# Nanobody mutations against a *Robiginitomaculum* sp. toxin

Target, a toxin from *Robiginitomaculum* sp.: MVLNLKISDYAKSQIKGIADYGRKHWGELQSDEYVNDLFGVLEMLQQYPNAGRLFEYDWAHFVNEKIYLFPNNSHQIFYLVSENAVEIIAIGGSWQLPENVLP

Starting nanobody (numbered sequentially along the chain): DVQLVESGGGLVQAGGSLGLSCAASGTIAKFNDMGWYRQAPGKQREMVATSNSSGYTDYADSAKGRFTISRDNAKNTVYLQMNSLKPEDTAVYYCNYEVLGGASVGPEYWGQGTQVTVSS

Predicted starting complex, target first:
């Protein structure tokens, strides 16, 4: 069964930042394609929520929650899995420390 | 651009029910968030309920158990069934449409609002 996709307000603002950066540096077409590819990954996580790996650090803002991390070439996707949803909690650069990406 | 048309508002006595509808037309993004917000006189606009294109729904605490949001993606329409209405639910209810992807990200669109008045 495909889980619902929840995108947190924090993650939405990060996606808007990615899109704005892309429009400035690559143009609108390539920025839109990049964002669409990102949503393709999010849709894949709806079908395969365990495709990411467990984020091994204890994180105070998410006590008693299992945070998953799915990397791509330029970004890290942090998410939670519940019975009925995948929740995207943050998207950041692959080089950043999690505490600088996570809320 | 996206245009939103709300309908279904009106006057109802406390304990009654109303259904709201909001149809989106124009350039529809594949990944979007639609929802209902309300603004009572002298108060700030607040979220009531949202539904994204994947089917995830969220509710304000004041709406849980009384209101139900649903959507028909084929018609690009979102509905809000409001039951057990109270005078404090009196407000202008606004439909919101937010582009998340499948079109240029960033824009939000708002309907003109529909008045809901609950008399005691």
């Amino acid at each position: 069964m495909v889980l619902n996709l929840k995108i947190s307000d924090y993650a939405k603002s990060q996606i808007k930042g990615i899109a704005d950066y892309g429009r400035k540096h690559w143009g609108e077409l390539q920025s839109d394609e990049y964002v669409n590819d990102l949503f393709g990954v999010l849709e894949m996580l709806q079908q395969y929520p365990n495709a990411g790996r467990l984020f091994e650090y204890d994180w105070a803002h998410f006590v008693n929650e299992k945070i998953y991390l799915f990397p791509n070439n330029s970004h890290q996707i942090f998410y939670l899995v519940s019975e009925n949803a995948v929740e995207i909690i943050a998207i950041g650069g692959s080089w950043q420390l999690p505490e600088n990406v996570l809320p | 651009d996206v245009q939103l048309v709300e309908s279904g508002g009106g006057l109802v006595q406390a304990g009654g029910s109303l259904g709201l509808s909001c149809a989106a037309s124009g350039t529809i993004a594949k990944f979007n968030d639609m929802g209902w917000y309300r603004q009572a006189p002298g108060k700030q606009r607040e979220m009531v309920a949202t539904s994204n294109s994947s089917g995830y729904t969220d509710y304000a605490d004041s709406a849980k158990g009384r209101f139900t949001i649903s959507r028909d993606n084929a018609k690009n329409t979102v509905y809000l069934q409001m039951n057990s209405l109270k005078p404090e639910d009196t407000a202008v209810y606004y439909c919101n449409y937010e582009v998340l992807g499948g079109a240029s990200v960033g824009p939000e669109y708002w309907g003109q609002g529909t008045q809901v008045t609950v008399s005691s």

All structures and outcomes here are computational predictions, not experimental measurements.

## 1. L100T and G101K

In the binder's CDR3, L100 rests against target K12, and G101 grazes target V35, N36 and F39. Mutating them to threonine and lysine ranks far lower than the starting design, which remains the template. No reliable pose emerges. Lost hydrophobic surface at 100 or crowding at 101 could be responsible.

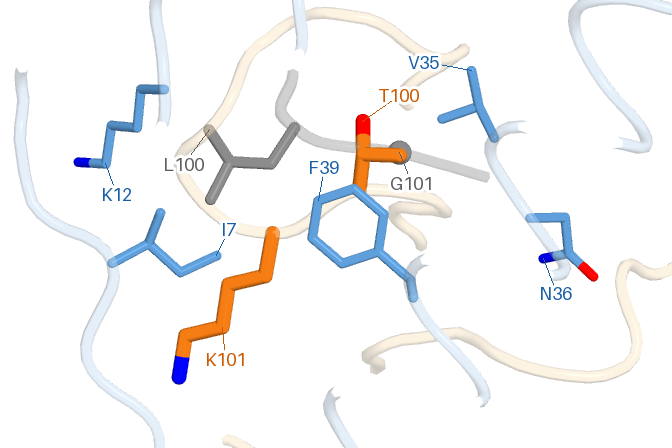
L100T and G101K near target K12, V35, N36 and F39, with old side chains gray, new ones orange and target residues blue. Only one of the repeated predictions is pictured each time, with dashes for its possible hydrogen bonds; some don't hold up in repeat predictions, and the text doesn't count them.

## 2. K30W

K30, in CDR1, only brushes target E43. With tryptophan here, predicted binding is improved, and the variant becomes the template. W30 lies against target N36 and F39, while binder F31 trades target E43 for L5 and I7. The indole probably helps by covering helical surface that lysine leaves exposed.

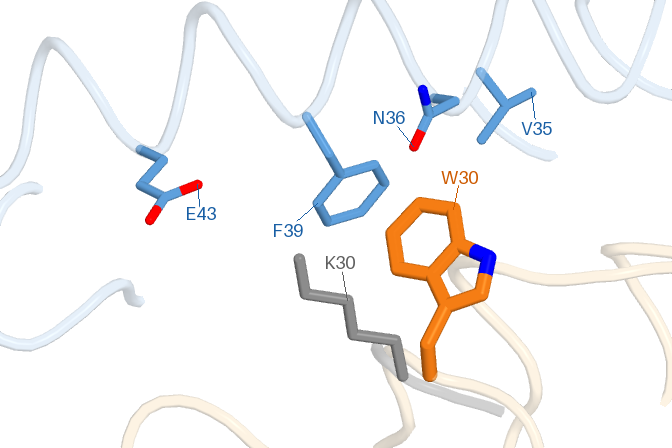
K30W with target V35, N36, F39 and E43.

## 3. W30K and S54L

W30, which covers target N36 and F39, reverts to lysine. In CDR2, S54, which touches target L5 and hydrogen-bonds to its backbone, becomes leucine. The variant ranks higher and is the new template.

L54 bonds to target L5 backbone to backbone, contacts L5, F39 and Q46, and forms a backbone hydrogen bond to Q46. Only S54L now differs from the start, so it accounts for the gain over that design, probably by filling the space between the target's strand and helix.

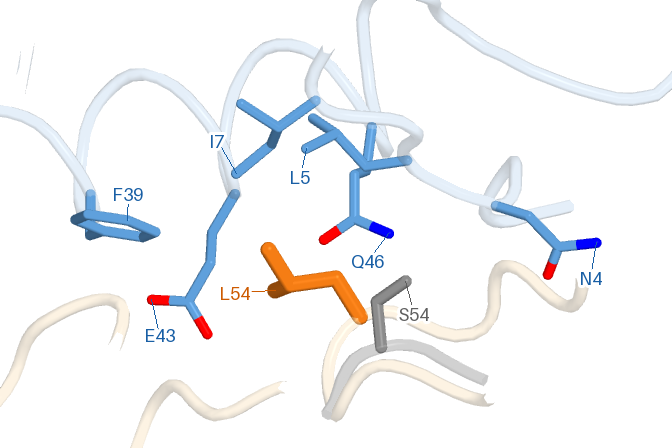
S54L with target L5, I7, F39, E43 and Q46.

## 4. S104A and V105A

In CDR3, S104 hydrogen-bonds to target E28, and V105 lies against the helical target residues I15, K16 and A19. Changing both to alanine is predicted to be deleterious, so the template is kept. A104 makes a backbone hydrogen bond to target D20, A105 has no stable contact, and binder E98 loses a salt bridge to target K12. The trimmed loop may sit less well on the helix.

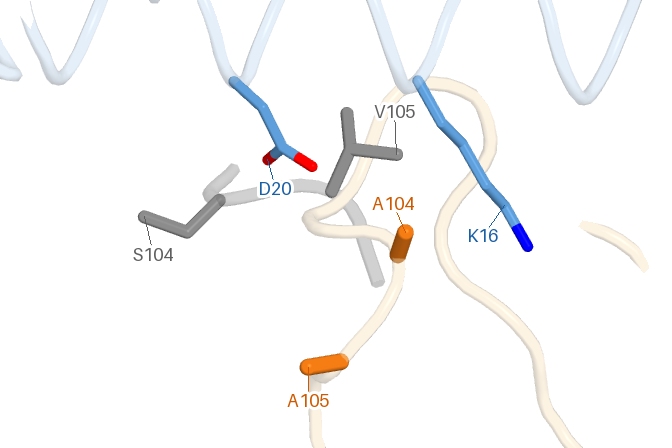
S104A and V105A near target K16 and D20, with the earlier binder overlaid on the new pose.

## 5. L54H and Y56Q

L54 sits among target L5, F39 and Q46, while Y56 covers the target strand residues N4, L5, K6 and A85. With histidine and glutamine in their places, predicted binding is greatly reduced. The binder cannot be placed with confidence, plausibly because CDR2 gives up much of its nonpolar surface.

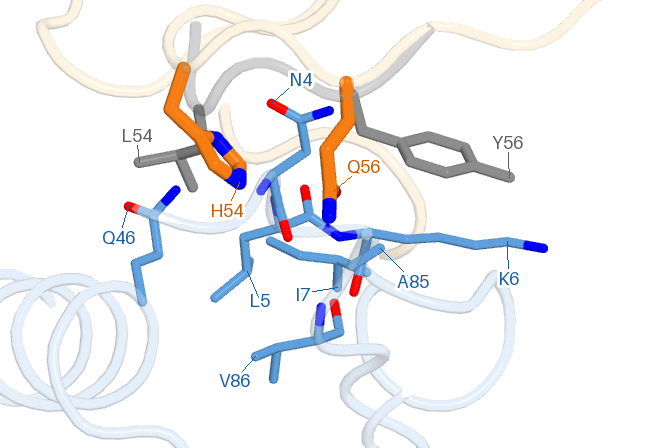
L54H and Y56Q overlaid on the template's pose, near target N4, L5, K6, Q46 and A85.

## 6. N52V and L54Q

N52 hydrogen-bonds to the backbone of target L5, a residue that L54 also contacts. The mutations to valine and glutamine are expected to hurt badly, and the pose becomes uncertain. Valine's side chain cannot hydrogen-bond, and glutamine brings an amide to a largely hydrophobic spot; either may matter.

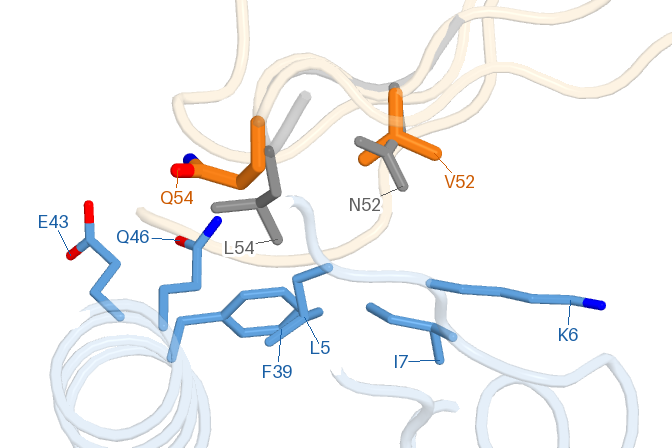
N52V and L54Q overlaid on the template's pose, near target L5, I7, F39 and Q46.

## 7. L100I and G106Y

L100 touches target K12 and F39, and G106 skims target K16. The isoleucine and tyrosine variant ranks much lower. I100 retains only F39, Y106 finds no lasting partner, and the salt bridge from binder E98 to target K12 disappears. Branching at 100 or bulk at 106 may distort CDR3.

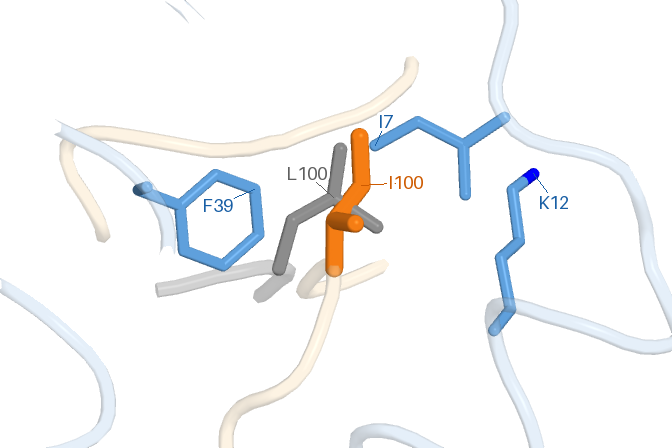
L100I with target I7, K12 and F39.

## 8. F31N, Y56R and V105I

F31 lies against target F39 and E43, Y56 against the strand around target L5, and V105 against target I15, K16 and A19. Substituting asparagine, arginine and isoleucine, respectively, is predicted to be strongly deleterious. No dependable complex results. Removing two interface rings is a plausible cause, though the mutations cannot be judged separately.

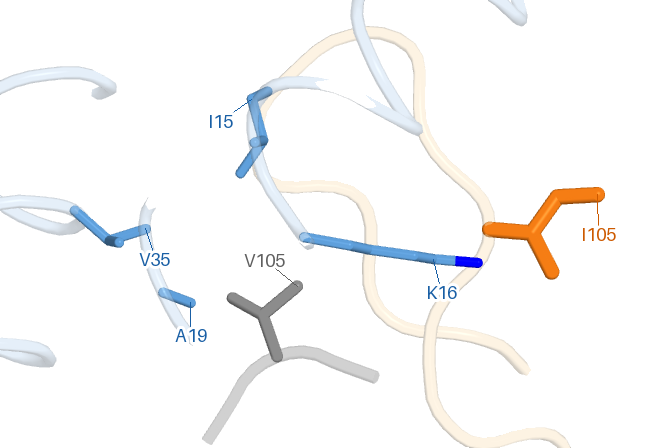
V105I overlaid on the template's pose, near target I15, K16, A19 and V35.

## 9. L54Y and Y56Q

L54, between target L5 and F39, becomes tyrosine, and Y56, over target N4, L5, K6 and A85, becomes glutamine. Predicted binding is sharply reduced, with no well-defined pose. Y56Q is shared with step 5, which suggests a need for the ring at 56, although tyrosine may also fit poorly at 54.

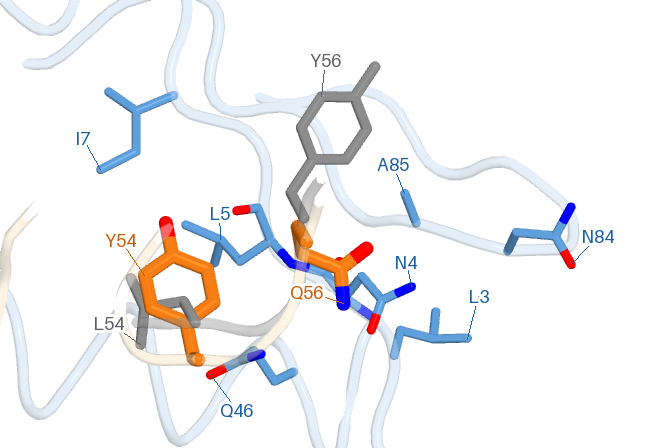
L54Y and Y56Q overlaid on the template's pose, near target N4, L5, Q46 and A85.

## 10. N52D and L100I

N52, bonded to the backbone of target L5, becomes aspartate; L100, against target K12 and F39, becomes isoleucine. This pair ranks lower than the template.

I100 keeps both contacts and D52 forms a salt bridge with target K12, but the pose shifts. Binder L54 loses its backbone bonds to target L5 and Q46, and binder D58 approaches the like-charged target D9. The new ion pair seemingly does not make up for the disturbed CDR2.

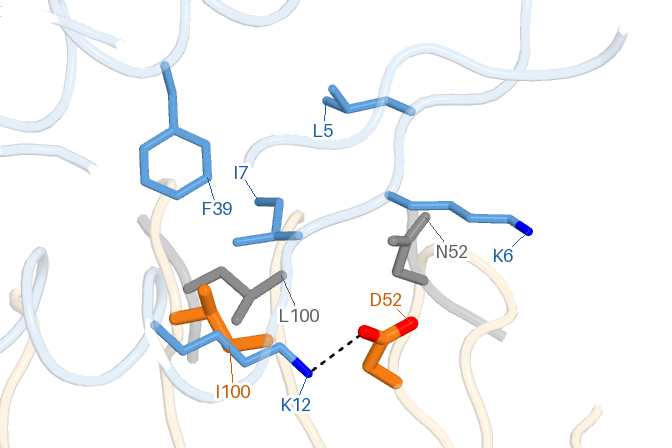
N52D and L100I with target L5, I7, K12 and F39.

## 11. L54F and G102S

L54 contacts target L5, F39 and Q46, and the backbone of G102 hydrogen-bonds to target N36. Introducing phenylalanine and serine is expected to hurt. F54 additionally reaches target I7, L42 and E43, but binder Y56 leaves target N4 and A85, and S102 lacks the N36 bond. These losses may outweigh the ring's wider reach.

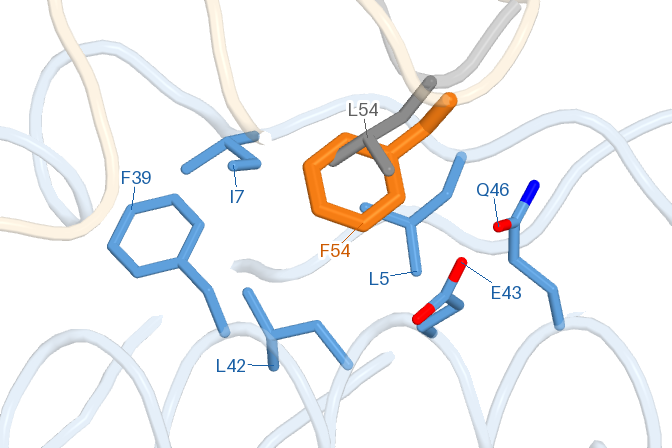
L54F with target L5, I7, F39, L42, E43 and Q46.

## 12. F31L and G101P

F31 meets target F39 and E43, and G101 lies lightly against target V35, N36 and F39. With leucine at 31 and proline at 101, the design ranks far lower and has no trustworthy pose. Leucine may be a poor substitute for the aromatic ring, or proline may prevent the bend that CDR3 needs.

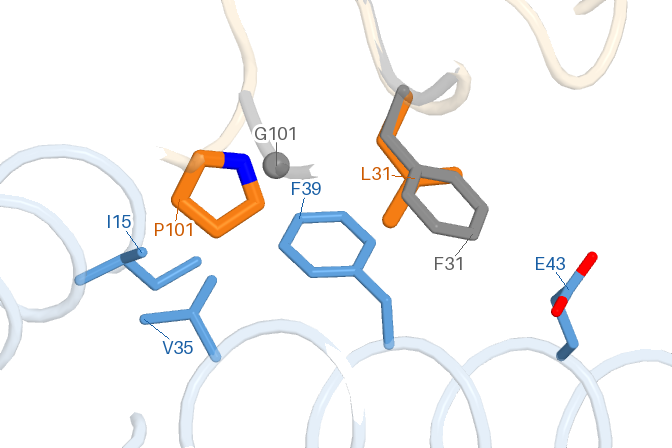
F31L and G101P overlaid on the template's pose, near target I15, V35, F39 and E43.

## 13. G106D

G106 has only a glancing contact with target K16. Aspartate here is predicted to be deleterious. Despite the nearby positive charge, D106 makes no persistent contact, and binder V105 comes away from target I15, K16 and A19. This single mutation suggests that glycine helps shape the loop, consistent with step 7.

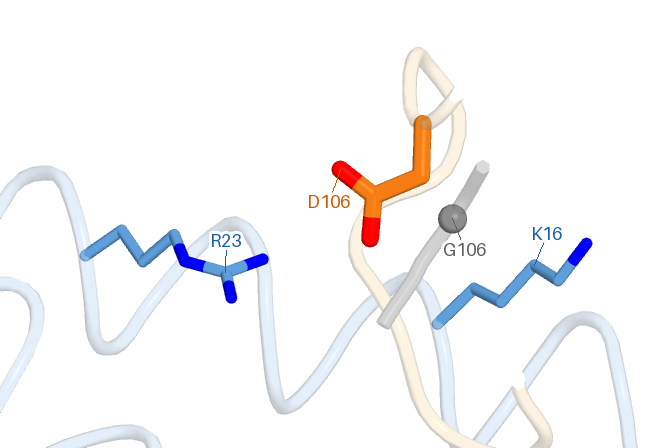
G106D with target K16 and R23.

## 14. L54S and S104A

L54, among target L5, F39 and Q46, reverts to serine, and S104, hydrogen-bonded to target E28, becomes alanine. Predicted binding is much reduced. S54 holds only target L5, A104 lacks the E28 bond, and binder G55 loses a backbone bond to target N4. Given step 3, losing the leucine probably explains at least part of the drop.

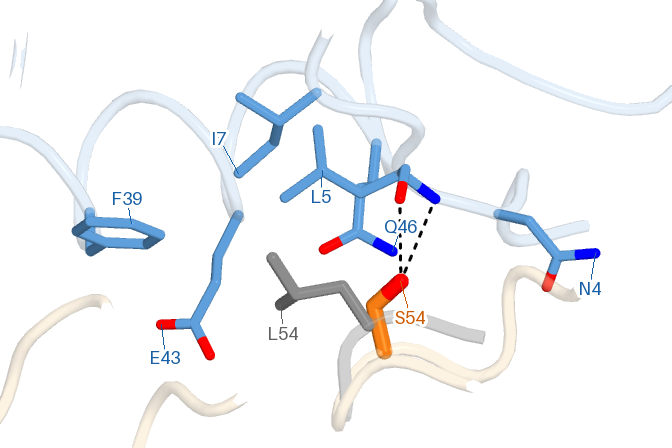
L54S with target N4, L5, F39 and Q46.

## 15. F31D and G106Q

F31, against target F39 and E43, becomes aspartate, and G106, at the edge of target K16, becomes glutamine. The combination is expected to hurt severely, and its placement is unresolved. A carboxylate at 31 would suit neither the F39 ring nor acidic E43, and losing the glycine may add to the cost.

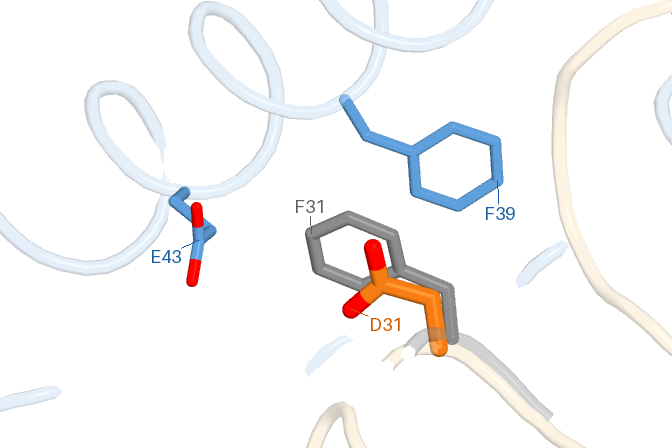
F31D overlaid on the template's pose, near target F39 and E43.

## 16. L100D and G101E

L100 contacts target K12 and F39, while G101 just reaches target V35, N36 and F39. The variant with aspartate and glutamate ranks far below the template and yields no credible pose. Although target K12 is close, burying two charges beside V35 and F39 is probably costly.

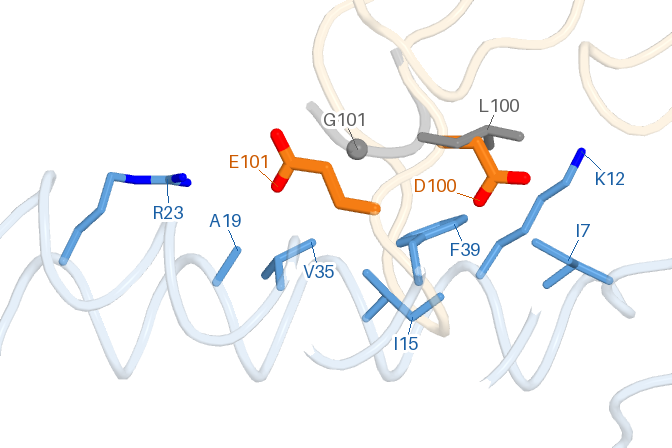
L100D and G101E overlaid on the template's pose, near target K12, I15, V35 and F39.

## 17. D33E and T57I

D33, in CDR1, forms a salt bridge with target K12; T57, in CDR2, has no regular target contact. With glutamate and isoleucine, predicted binding is improved, and both mutations enter the template. E33 keeps the salt bridge, I57 stays clear of the target, and binder L54 gains target E43. Glutamate's longer reach might help, but the contacts do not show which mutation matters.

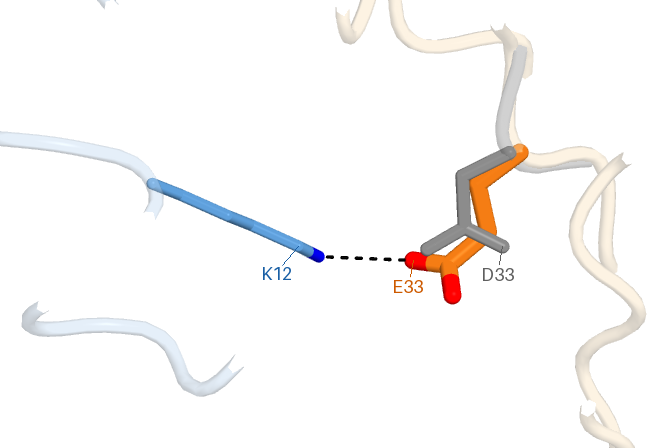
D33E with target K12.

## 18. S104A, V105A and P107A

In this template, S104 only grazes target R23, V105 rests against target I15, K16 and A19, and P107 has no consistent contact. Converting all three to alanine is predicted to be beneficial, and the mutations are kept.

A104 and A105 touch the same residues only lightly, A107 makes no stable contact, and binder G102 gains a backbone hydrogen bond to target N36. The contrast with step 4 could reflect a loop relaxed by P107A, or the presence of E33 and I57.

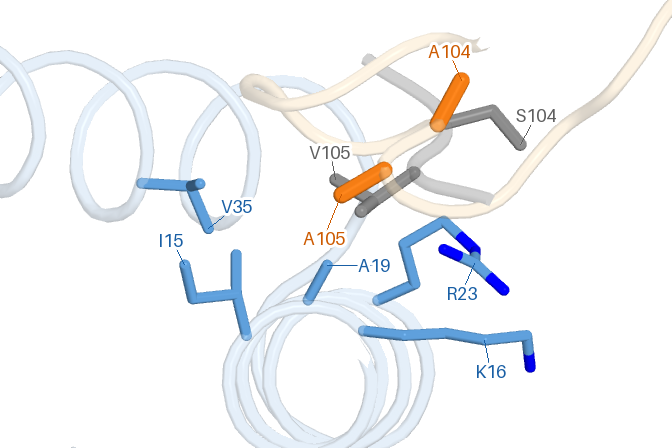
S104A and V105A with target I15, K16, A19 and R23.

## What the predictions favor

The best design comes from step 18 and ranks far higher than the start, with a confidently predicted interface. It carries D33E, S54L, T57I, S104A, V105A and P107A.

Final nanobody: DVQLVESGGGLVQAGGSLGLSCAASGTIAKFNEMGWYRQAPGKQREMVATSNSLGYIDYADSAKGRFTISRDNAKNTVYLQMNSLKPEDTAVYYCNYEVLGGAAAGAEYWGQGTQVTVSS

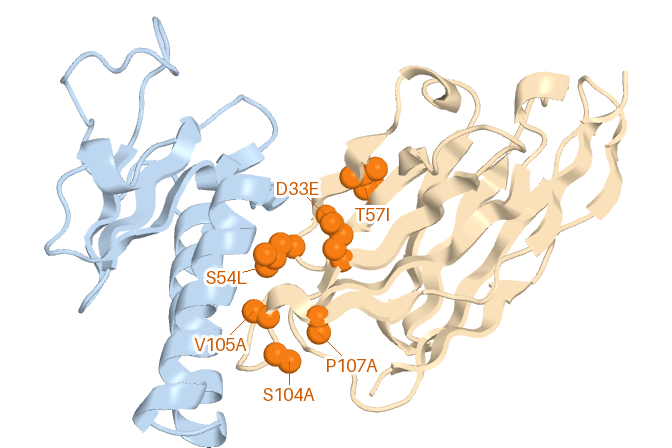
The final complex, with the target pale blue, the binder pale orange and side chains that differ from the start as orange spheres.

The predictions favor nonpolar cover for the target's L5 and F39. Leucine at binder position 54 has the clearest support, as it spans strand and helix while making backbone hydrogen bonds. Beside it, N52 supplies an amide for the target L5 backbone, and Y56 lays a ring over the strand. Binder F31 and L100 also contact target F39. Tryptophan at 30 helps too, but is untested with L54.

Target K12 is best met by acidic side chains, here binder E33 and E98. In CDR3, the predictions favor small residues: G102 bonds through its backbone to target N36, and A103 to target R23 and D32. Alanines at 104 and 105 are favored only in the final combination.

Changes to avoid include polar replacements at binder positions 31, 54, 56 and 100, and loss of the glycines at 101, 102 and 106. Apart from positions 54 and 106, these warnings rest on combined mutations alone. An added salt bridge or wider contact is not expected to help if it unsettles the rest of the interface.